# Mutating a minibinder against rice NAC23

The target is the NAC domain of NAC domain-containing protein 23 from Oryza sativa subsp. japonica.

Target sequence: MPPGFRFQPTDEQLVVDYLQRRTAAQPCVTPDITDIDVYNVDPWQLPAMAMYGSDHDRYFFTMAAREAQARRTTPSGFWKPTGTKKTIFVVAGGHEVPTAVKRRFVFYLGHHQPSGSNNNNKTSWIMHEYRLMNSPRAAVPSSSSVNRLPTDDLTEEMVLCRISNK

Starting binder: MNAYDDAMRGMLRSYRLPERERREAERLLERYAERGRRDRRNEARYAREFRREVRRARRAGQARARREAR

Here is the predicted structure of the unmutated complex.
Amino acid sequence: MPPGFRFQPTDEQLVVDYLQRRTAAQPCVTPDITDIDVYNVDPWQLPAMAMYGSDHDRYFFTMAAREAQARRTTPSGFWKPTGTKKTIFVVAGGHEVPTAVKRRFVFYLGHHQPSGSNNNNKTSWIMHEYRLMNSPRAAVPSSSSVNRLPTDDLTEEMVLCRISNK
Amino acid sequence: MNAYDDAMRGMLRSYRLPERERREAERLLERYAERGRRDRRNEARYAREFRREVRRARRAGQARARREAR
Repeated sequence: MPPGFRFQPTDEQLVVDYLQRRTAAQPCVTPDITDIDVYNVDPWQLPAMAMYGSDHDRYFFTMAAREAQARRTTPSGFWKPTGTKKTIFVVAGGHEVPTAVKRRFVFYLGHHQPSGSNNNNKTSWIMHEYRLMNSPRAAVPSSSSVNRLPTDDLTEEMVLCRISNK
Repeated sequence: MNAYDDAMRGMLRSYRLPERERREAERLLERYAERGRRDRRNEARYAREFRREVRRARRAGQARARREAR
């Protein structure tokens, strides 16, 4: 693919222009990011579900369990975290503000098994998962005047996934 | 600032375009944004039309570059 004609958002652009807008139920204007339950399909099925493929990456929005409760299994395997979380900073008011967290995963075939088997089932599928550090509340009127907590759905949040096959 | 205007600007920012095509897309964006401000019932339609125009330009550039890279 020639440079200069590709959908090539930065981490900050993914957070600001897509994930934040989508979480706030604002317009999100691109067919290159498809709504799908990423954890309900195997990764090799995902490229065909994106209407327009970029050269290397496919992007998806998915509703997923919050990080502490997240299970990342698919019909044929599971996503295992690798490396450390990366904080995505967004420039606001002349300062960098920590806004989202990016995590990297590698896909493994099969069920979790006693030692050894998981290493033999490692695939080349990689996922980067983007989550907001402070999930904004849905636009729901609050009748409480004391403390306002920014949460309506404690089990799921919108997640942006970037998926590739090395 | 209009949410649809912000969304269109974000989309354009996510694509790499040559300077001429970027300037043309920015002028087109302003035309669609003005239509949306004057006809709020159709803001979503205008944003989809703008998206379609940008994608059309991207496809044309990709096809040309592929022929040149043969």

Every structure and outcome here comes from computation, and none from measurement.

## Step 1: G10N

G10, in the binder's first helix, only grazes target D17 and Y18. What does G10N do?

Prediction: The variant ranks far lower and is dropped. It has no reliable modelled pose, perhaps because the helix lies too close to the target to fit an asparagine side chain.

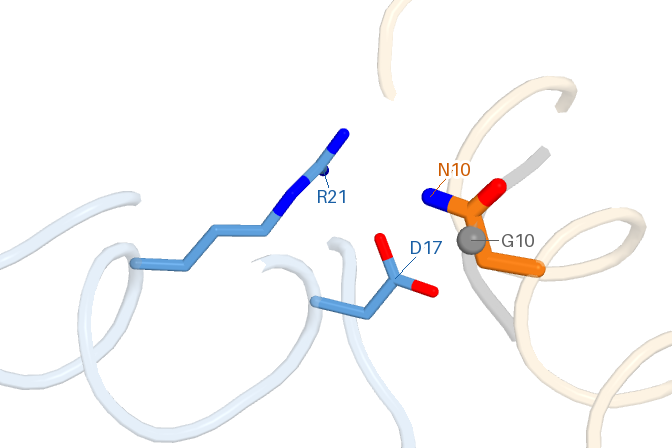
G10N near target D17 and R21, with the old residue gray, the new one orange and the target's residues blue. Each close-up shows one of several predicted models, with close polar atoms joined by dashes; the discussion ignores those that don't recur across predictions.

## Step 2: R55F+R66S

Binder R55, in helix 3, rests on target P31 and Y52, while R66 in helix 4 makes no lasting contact. How does R55F+R66S fare?

Prediction: It is predicted to bind better and becomes the best design so far. F55 lies against target M51 and Y52, S66 stays free, and binder R58 gains a hydrogen bond to the target's F5 backbone. An aromatic ring plausibly suits this largely nonpolar patch, though neither mutation is tested alone.

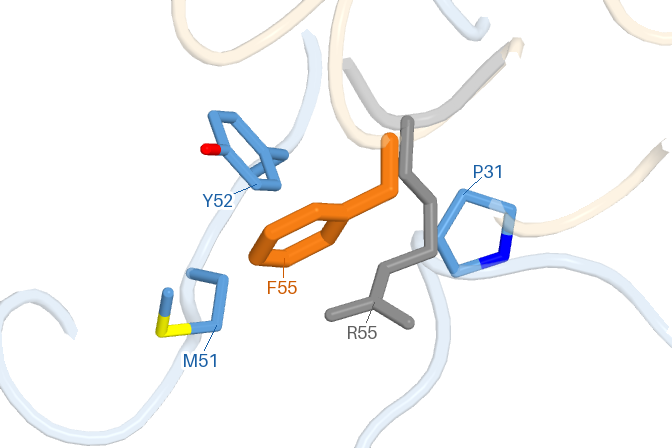
R55F beside target P31, M51 and Y52, with the old binder overlaid on the new pose.

## Step 3: F55A+R58L

Binder F55 touches target M51 and Y52. Binder loop residue R58 forms a salt bridge with target D32, hydrogen-bonds to the F5 and G53 backbones, and leans on Y52. What follows from F55A+R58L?

Prediction: The ranking hardly moves, and neither mutation is kept. A55 meets target P31, L58 meets F5 and Y52, and binder R16 and L17 gain hydrogen bonds to target Q8 and G4, respectively. These gains may offset the lost arginine bonds.

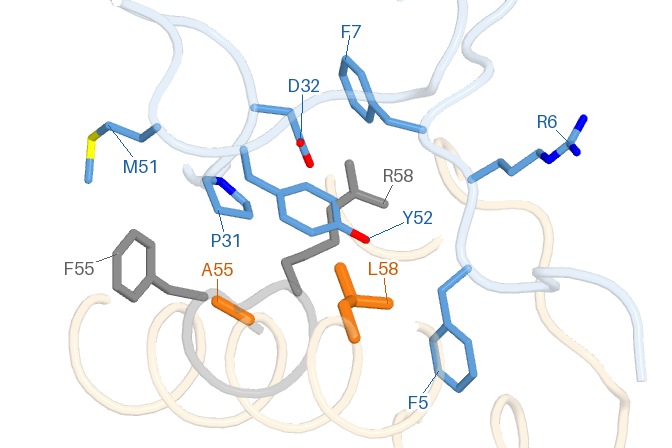
F55A+R58L among target residues including F5, P31, D32 and Y52.

## Step 4: G10M+R16L

Binder G10 sits by target D17 and Y18. R16, in the loop after helix 1, touches target Q8 and pairs backbones with the like-charged target R6. What is the effect of G10M+R16L?

Prediction: This is a much poorer predicted binder and is discarded. No dependable pose emerges. Crowding at position 10 would fit step 1, but the part played by R16L is unknown.

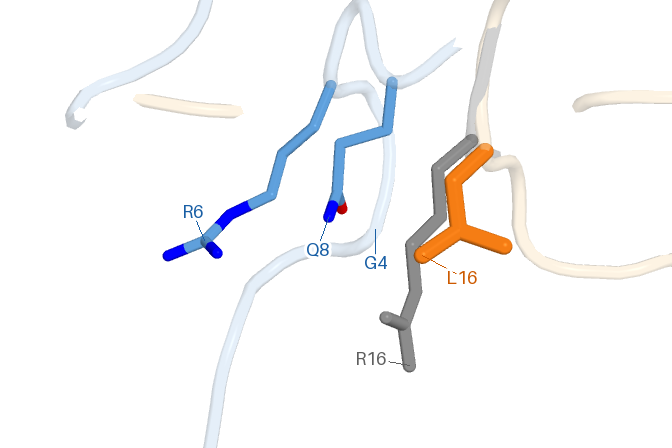
R16L with target G4, R6 and Q8.

## Step 5: M11F+E21D

Binder M11 in helix 1 contacts target V29 and T30, and E21 in helix 2 brushes target P2. Where does M11F+E21D rank?

Prediction: It ranks lower and is set aside. F11 touches only target V29, and D21 grazes G4. The binder shifts, and its Y15 loses a hydrogen bond to target D32. A rigid ring may fit less easily than flexible methionine, although E21D could also contribute.

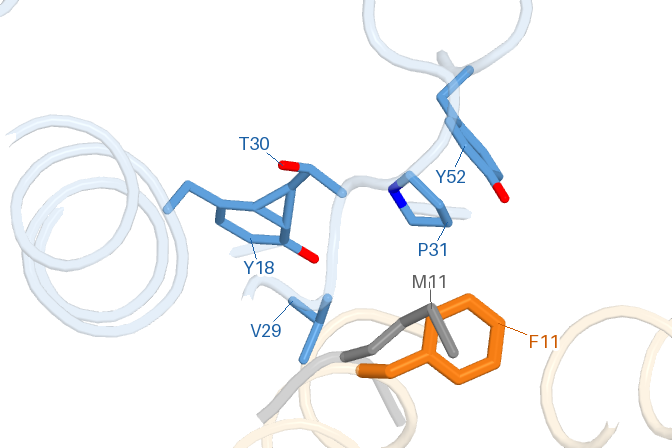
M11F near target Y18, V29, T30, P31 and Y52.

## Step 6: R58L+R64W

Binder R58 engages target F5, D32, Y52 and G53, while R64 in helix 4 just reaches target P3. What happens with R58L+R64W?

Prediction: The modelled interface deteriorates sharply, so the pair is dropped. L58 touches target M1, F5 and Y52, W64 finds no stable partner, and the shifted binder loses M11's contacts with target V29 and T30. Since R58L is tolerated in step 3, the cause may be W64, or L58 combined with F55.

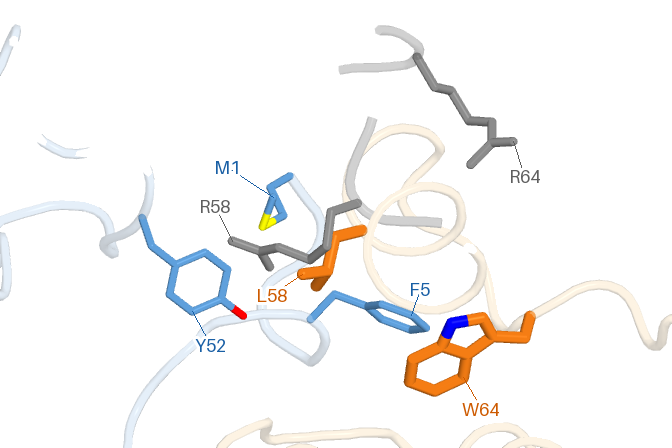
R58L+R64W with target M1, F5 and Y52, the old binder superimposed on the new pose.

## Step 7: M11L+R51Y

Binder M11 lies on target V29 and T30, and R51 in helix 3 lies on V29 and P31. Does M11L+R51Y make a difference?

Prediction: Predicted binding is about the same, and the best design so far stands. In a shifted pose, L11 touches target T30, while Y51 contacts P31 and hydrogen-bonds to D32. Both replacements still cover this target loop, which may explain the tolerance.

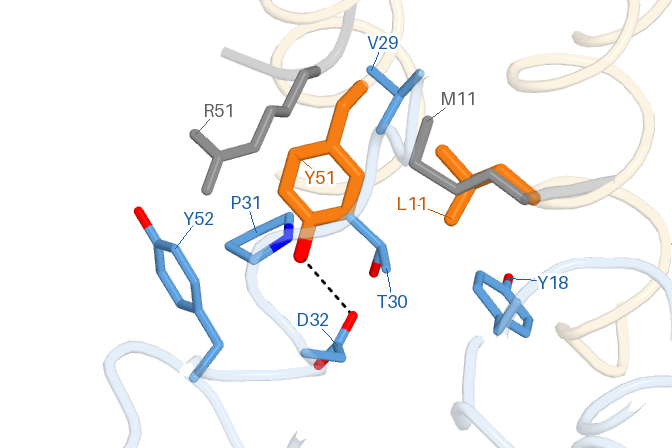
M11L+R51Y beside target residues including V29, T30, P31 and D32.

## Step 8: R13L+E53L

Binder R13 in helix 1 forms a salt bridge with target D17, whereas E53 in helix 3 has no regular target partner. What comes of R13L+E53L?

Prediction: The pair is expected to hurt greatly and is rejected. The binder cannot be placed with confidence. Leucine cannot pair with the charge of target D17, a likely cause, though E53L may matter too.

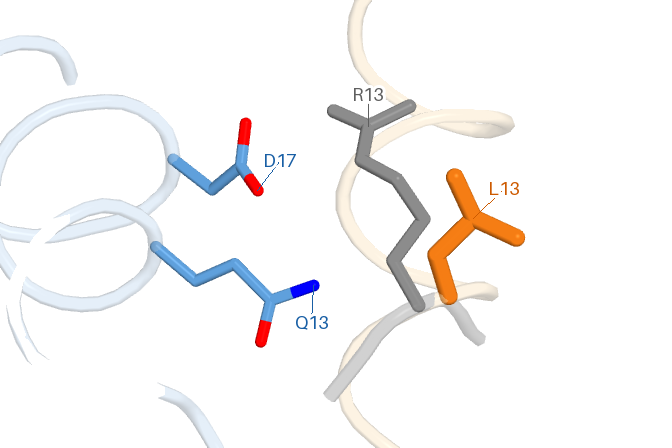
R13L with target Q13 and D17.

## Step 9: A25L+R59V

Binder A25 in helix 2 has no consistent target contact, and binder loop residue R59 leans on target Y52. How does A25L+R59V compare?

Prediction: It ranks far lower and is not kept. Without a trustworthy pose, the contacts offer little explanation. Leucine might disturb the binder's own packing, or branched valine might strain the loop.

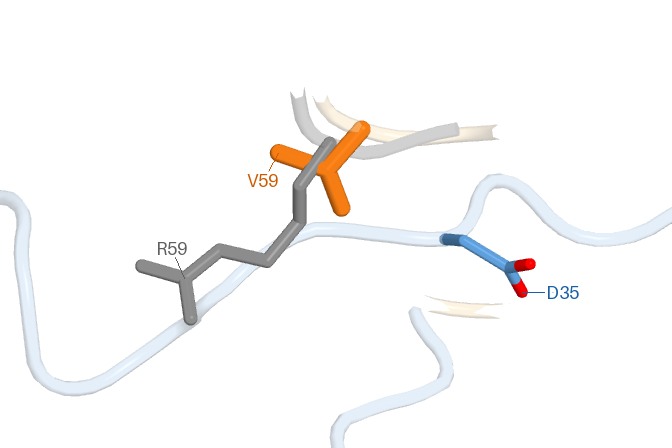
R59V and target D35, with the old binder overlaid on the new pose.

## Step 10: M8Y+Q62M

Binder M8 in helix 1 skims target V29, and Q62 in helix 4 skims target Y52. What does M8Y+Q62M bring?

Prediction: The variant is predicted to bind worse and is left behind. Y8 and M62 now sit more fully against those same partners, while binder R51 loses contact with target P31. The mixed changes give no clear reason for the decline.

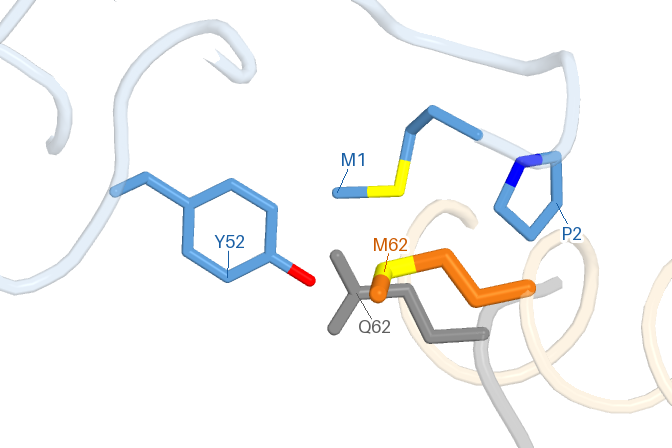
Q62M near target M1, P2 and Y52, the old binder superimposed on the new pose.

## Step 11: Y15F

Binder loop residue Y15 lies against target F5, R6, F7 and D32 and hydrogen-bonds to T30 and D32. What happens when Y15F removes its hydroxyl?

Prediction: The rank is essentially unchanged, and tyrosine stays. F15 loses those hydrogen bonds but still contacts target F5, R6 and F7. This suggests that the ring matters more than the hydroxyl, although new contacts elsewhere may compensate.

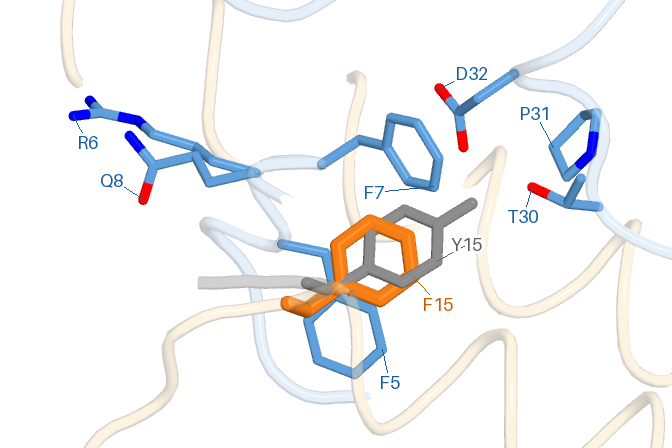
Y15F among target residues including F5, R6, F7, T30 and D32.

## Step 12: Y15F+A57L

Binder Y15 links the target's F5 to F7 stretch with T30 and D32. A57, in the loop after helix 3, touches target F5. How does Y15F+A57L fare?

Prediction: It is a poorer predicted binder and is dropped. The pose moves, F15 meets target F7 and P31, and neither binder L57 nor L17 holds target F5. As Y15F alone is neutral, the added bulk at 57 is probably responsible, by itself or together with F15.

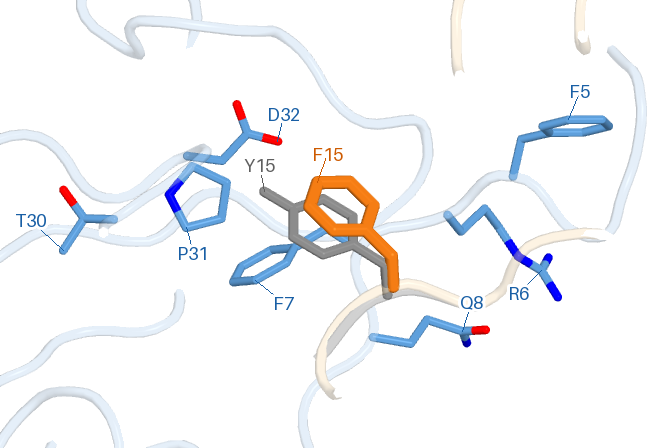
Y15F with target residues including F5, F7, P31 and D32.

## Step 13: R51W

Binder R51 runs along target V29 and P31. What does R51W change?

Prediction: The design ranks about level, so arginine remains. In an altered pose, W51 rests on target V29 and hydrogen-bonds to its backbone. Together with step 7, this suggests that the position accepts several large side chains and needs no positive charge.

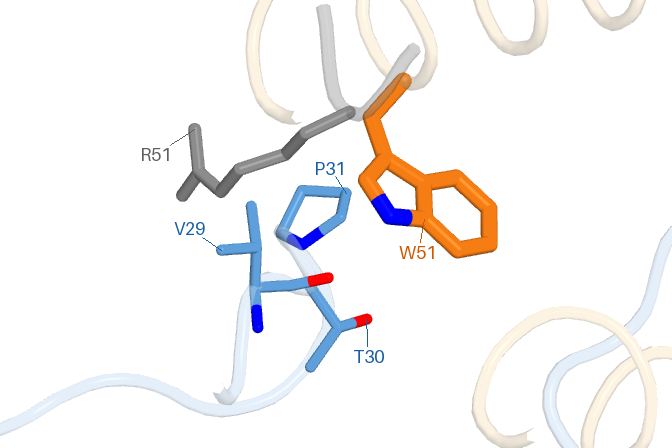
R51W beside target V29, T30 and P31.

## Step 14: D6E+R16V

Binder D6 in helix 1 scarcely reaches target R21. Binder R16 touches target Q8 and pairs backbones with target R6, placing two positive charges close together. What is expected of D6E+R16V?

Prediction: The modelled interface improves, making this the best design so far. E6 forms a salt bridge with target R21, while V16 keeps the backbone bond and the Q8 contact. Glutamate's longer reach and relief of charge repulsion are both plausible reasons, but their effects cannot be separated.

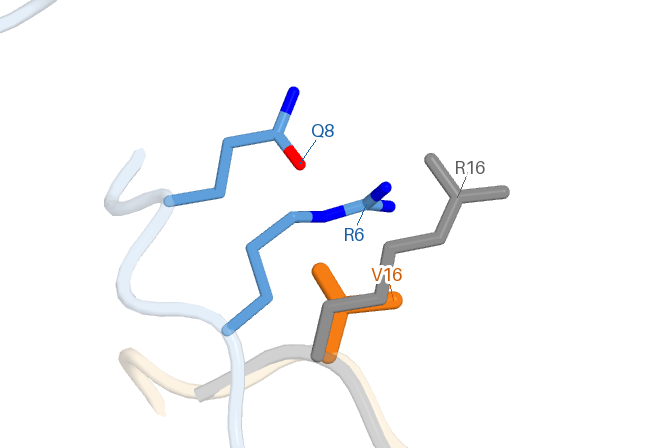
R16V with target R6 and Q8.

## Step 15: G10R+Y15R

Binder G10 lightly touches target D17 and Y18, while binder Y15 contacts target F5, R6 and F7 and hydrogen-bonds to D32. Where does G10R+Y15R land?

Prediction: It is predicted to bind far worse and is discarded. No credible pose is found. R10 may crowd the interface, and R15 gives up the ring while bringing positive charge near target R6. Either could be responsible.

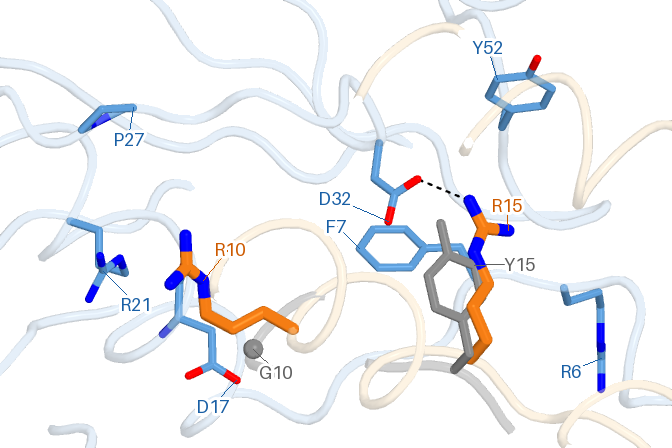
G10R+Y15R among target residues including R6, F7, D17, R21 and D32.

## Step 16: G10S+F55E

Binder G10 borders target D17 and Y18, and binder F55 now covers target P31 and Y52. What results from G10S+F55E?

Prediction: The pair is expected to hurt and is not adopted. S10 touches target D17 and makes a backbone hydrogen bond to Y18, while E55 retains only P31. Small serine seems easier to accommodate than the larger residues tried at 10. The cost could come from mild crowding there or from placing a charge on the nonpolar patch.

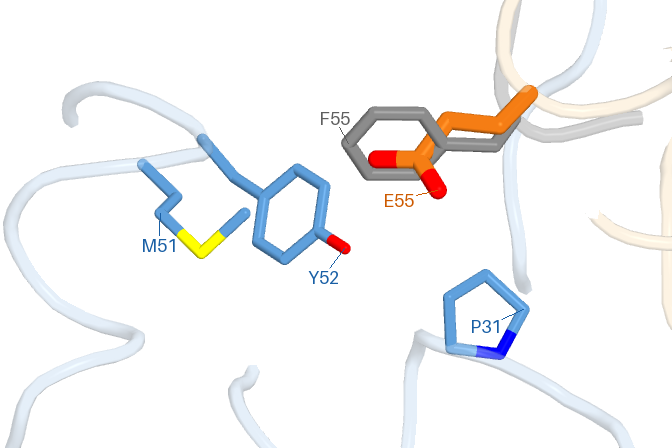
F55E near target P31, M51 and Y52.

## Step 17: A57G

Binder A57 sits against target F5. What happens when A57G removes its methyl group?

Prediction: The variant ranks higher and becomes the best design so far. G57 has no persistent target contact, and binder R58 loses its hydrogen bond to the target's F5 backbone, so the contacts do not explain the gain. Glycine may let the loop bend more comfortably, consistent with leucine's showing in step 12.

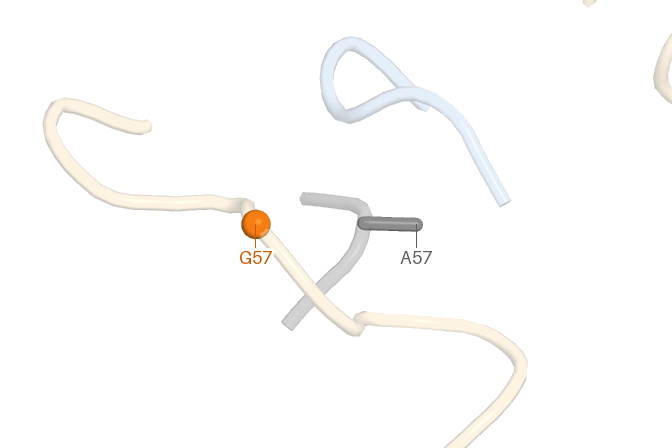
A57G, with the old binder overlaid on the new pose and no target residue near enough to draw.

## Step 18: A7F+S14M

In binder helix 1, A7 touches target P27 and V29. Binder S14 nestles against target F7 and Y18, hydrogen-bonds to Y18 and pairs backbones with Q8. How does A7F+S14M rank?

Prediction: It ranks much lower and is rejected. Its placement on the target is uncertain. Both mutations enlarge small contact residues, so crowding is a reasonable guess, though neither can be singled out.

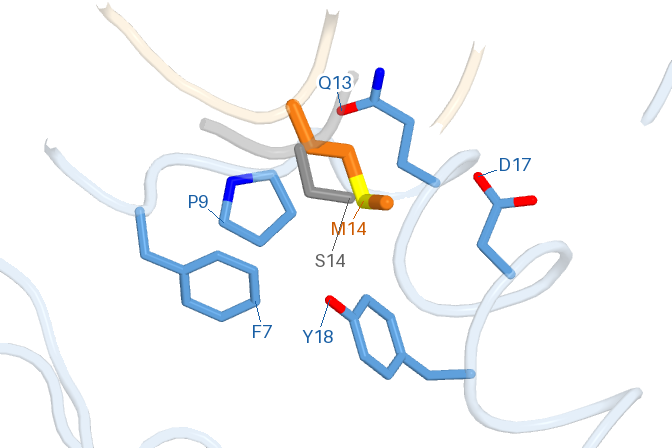
S14M with target F7, P9, Q13, D17 and Y18.

## Step 19: Y15F+E21D

Binder Y15 contacts target R6, F7 and D32 and hydrogen-bonds to T30 and D32, while binder E21 now rests on target F5. What does Y15F+E21D do?

Prediction: It is probably a poorer predicted binder and is not kept. F15 touches target M1, R6, F7 and P31 without the hydroxyl's bonds, and D21 still reaches F5. E21D also appears in step 5, which makes it a suspect, but it is never tested alone.

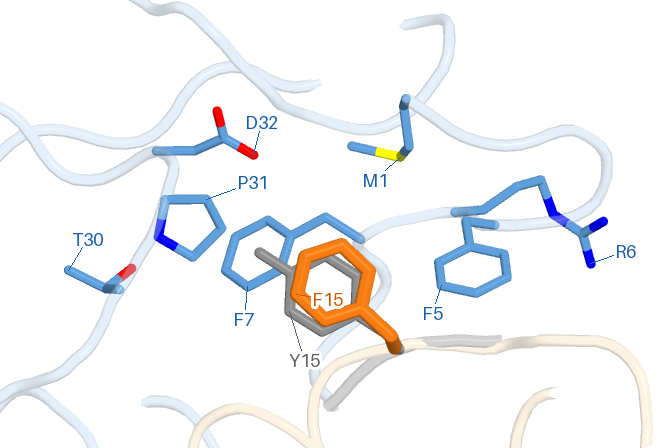
Y15F among target residues including M1, R6, F7, P31 and D32.

## What the predictions favor

The overall best design carries D6E+R16V+R55F+A57G+R66S. It ranks far above the start, and its interface is predicted with moderate confidence.

Final binder: MNAYDEAMRGMLRSYVLPERERREAERLLERYAERGRRDRRNEARYAREFRREVFRGRRAGQARASREAR

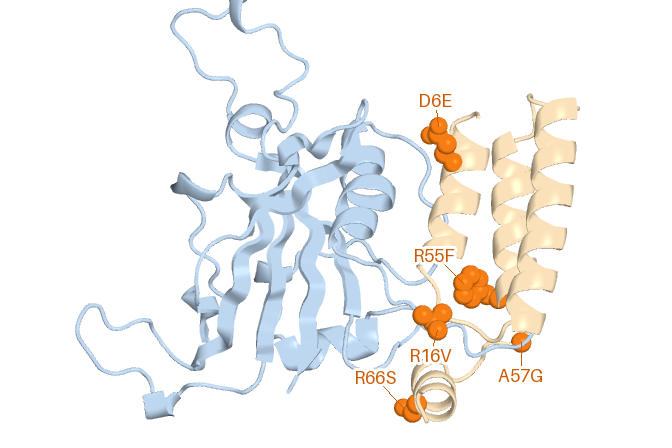
The whole final complex, with the target pale blue, the binder pale orange and side chains that differ from the start as orange spheres.

The modelled interface rests mainly on the binder's first helix and the following loop. The predictions favor small residues at binder positions 7, 10 and 14, most clearly glycine at 10, and a flexible nonpolar residue at 11 against target V29 and T30. Binder E6 and R13 supply charges that complement target R21 and D17. In the loop, the favored design has an aromatic ring at 15 against target R6 and F7, an uncharged residue at 16 that preserves backbone pairing with R6, and leucine at 17 on target F5.

Further along the binder, the predictions favor a large side chain at 51 over target V29 and P31, phenylalanine at 55 by target F5 and P31, and glycine at 57, with R58 resting on target Y52. They argue against bulk at 10 and, less directly because the mutations come in pairs, against enlarging 7, 14 or 57, removing the charge at 13 or placing an acid at 55.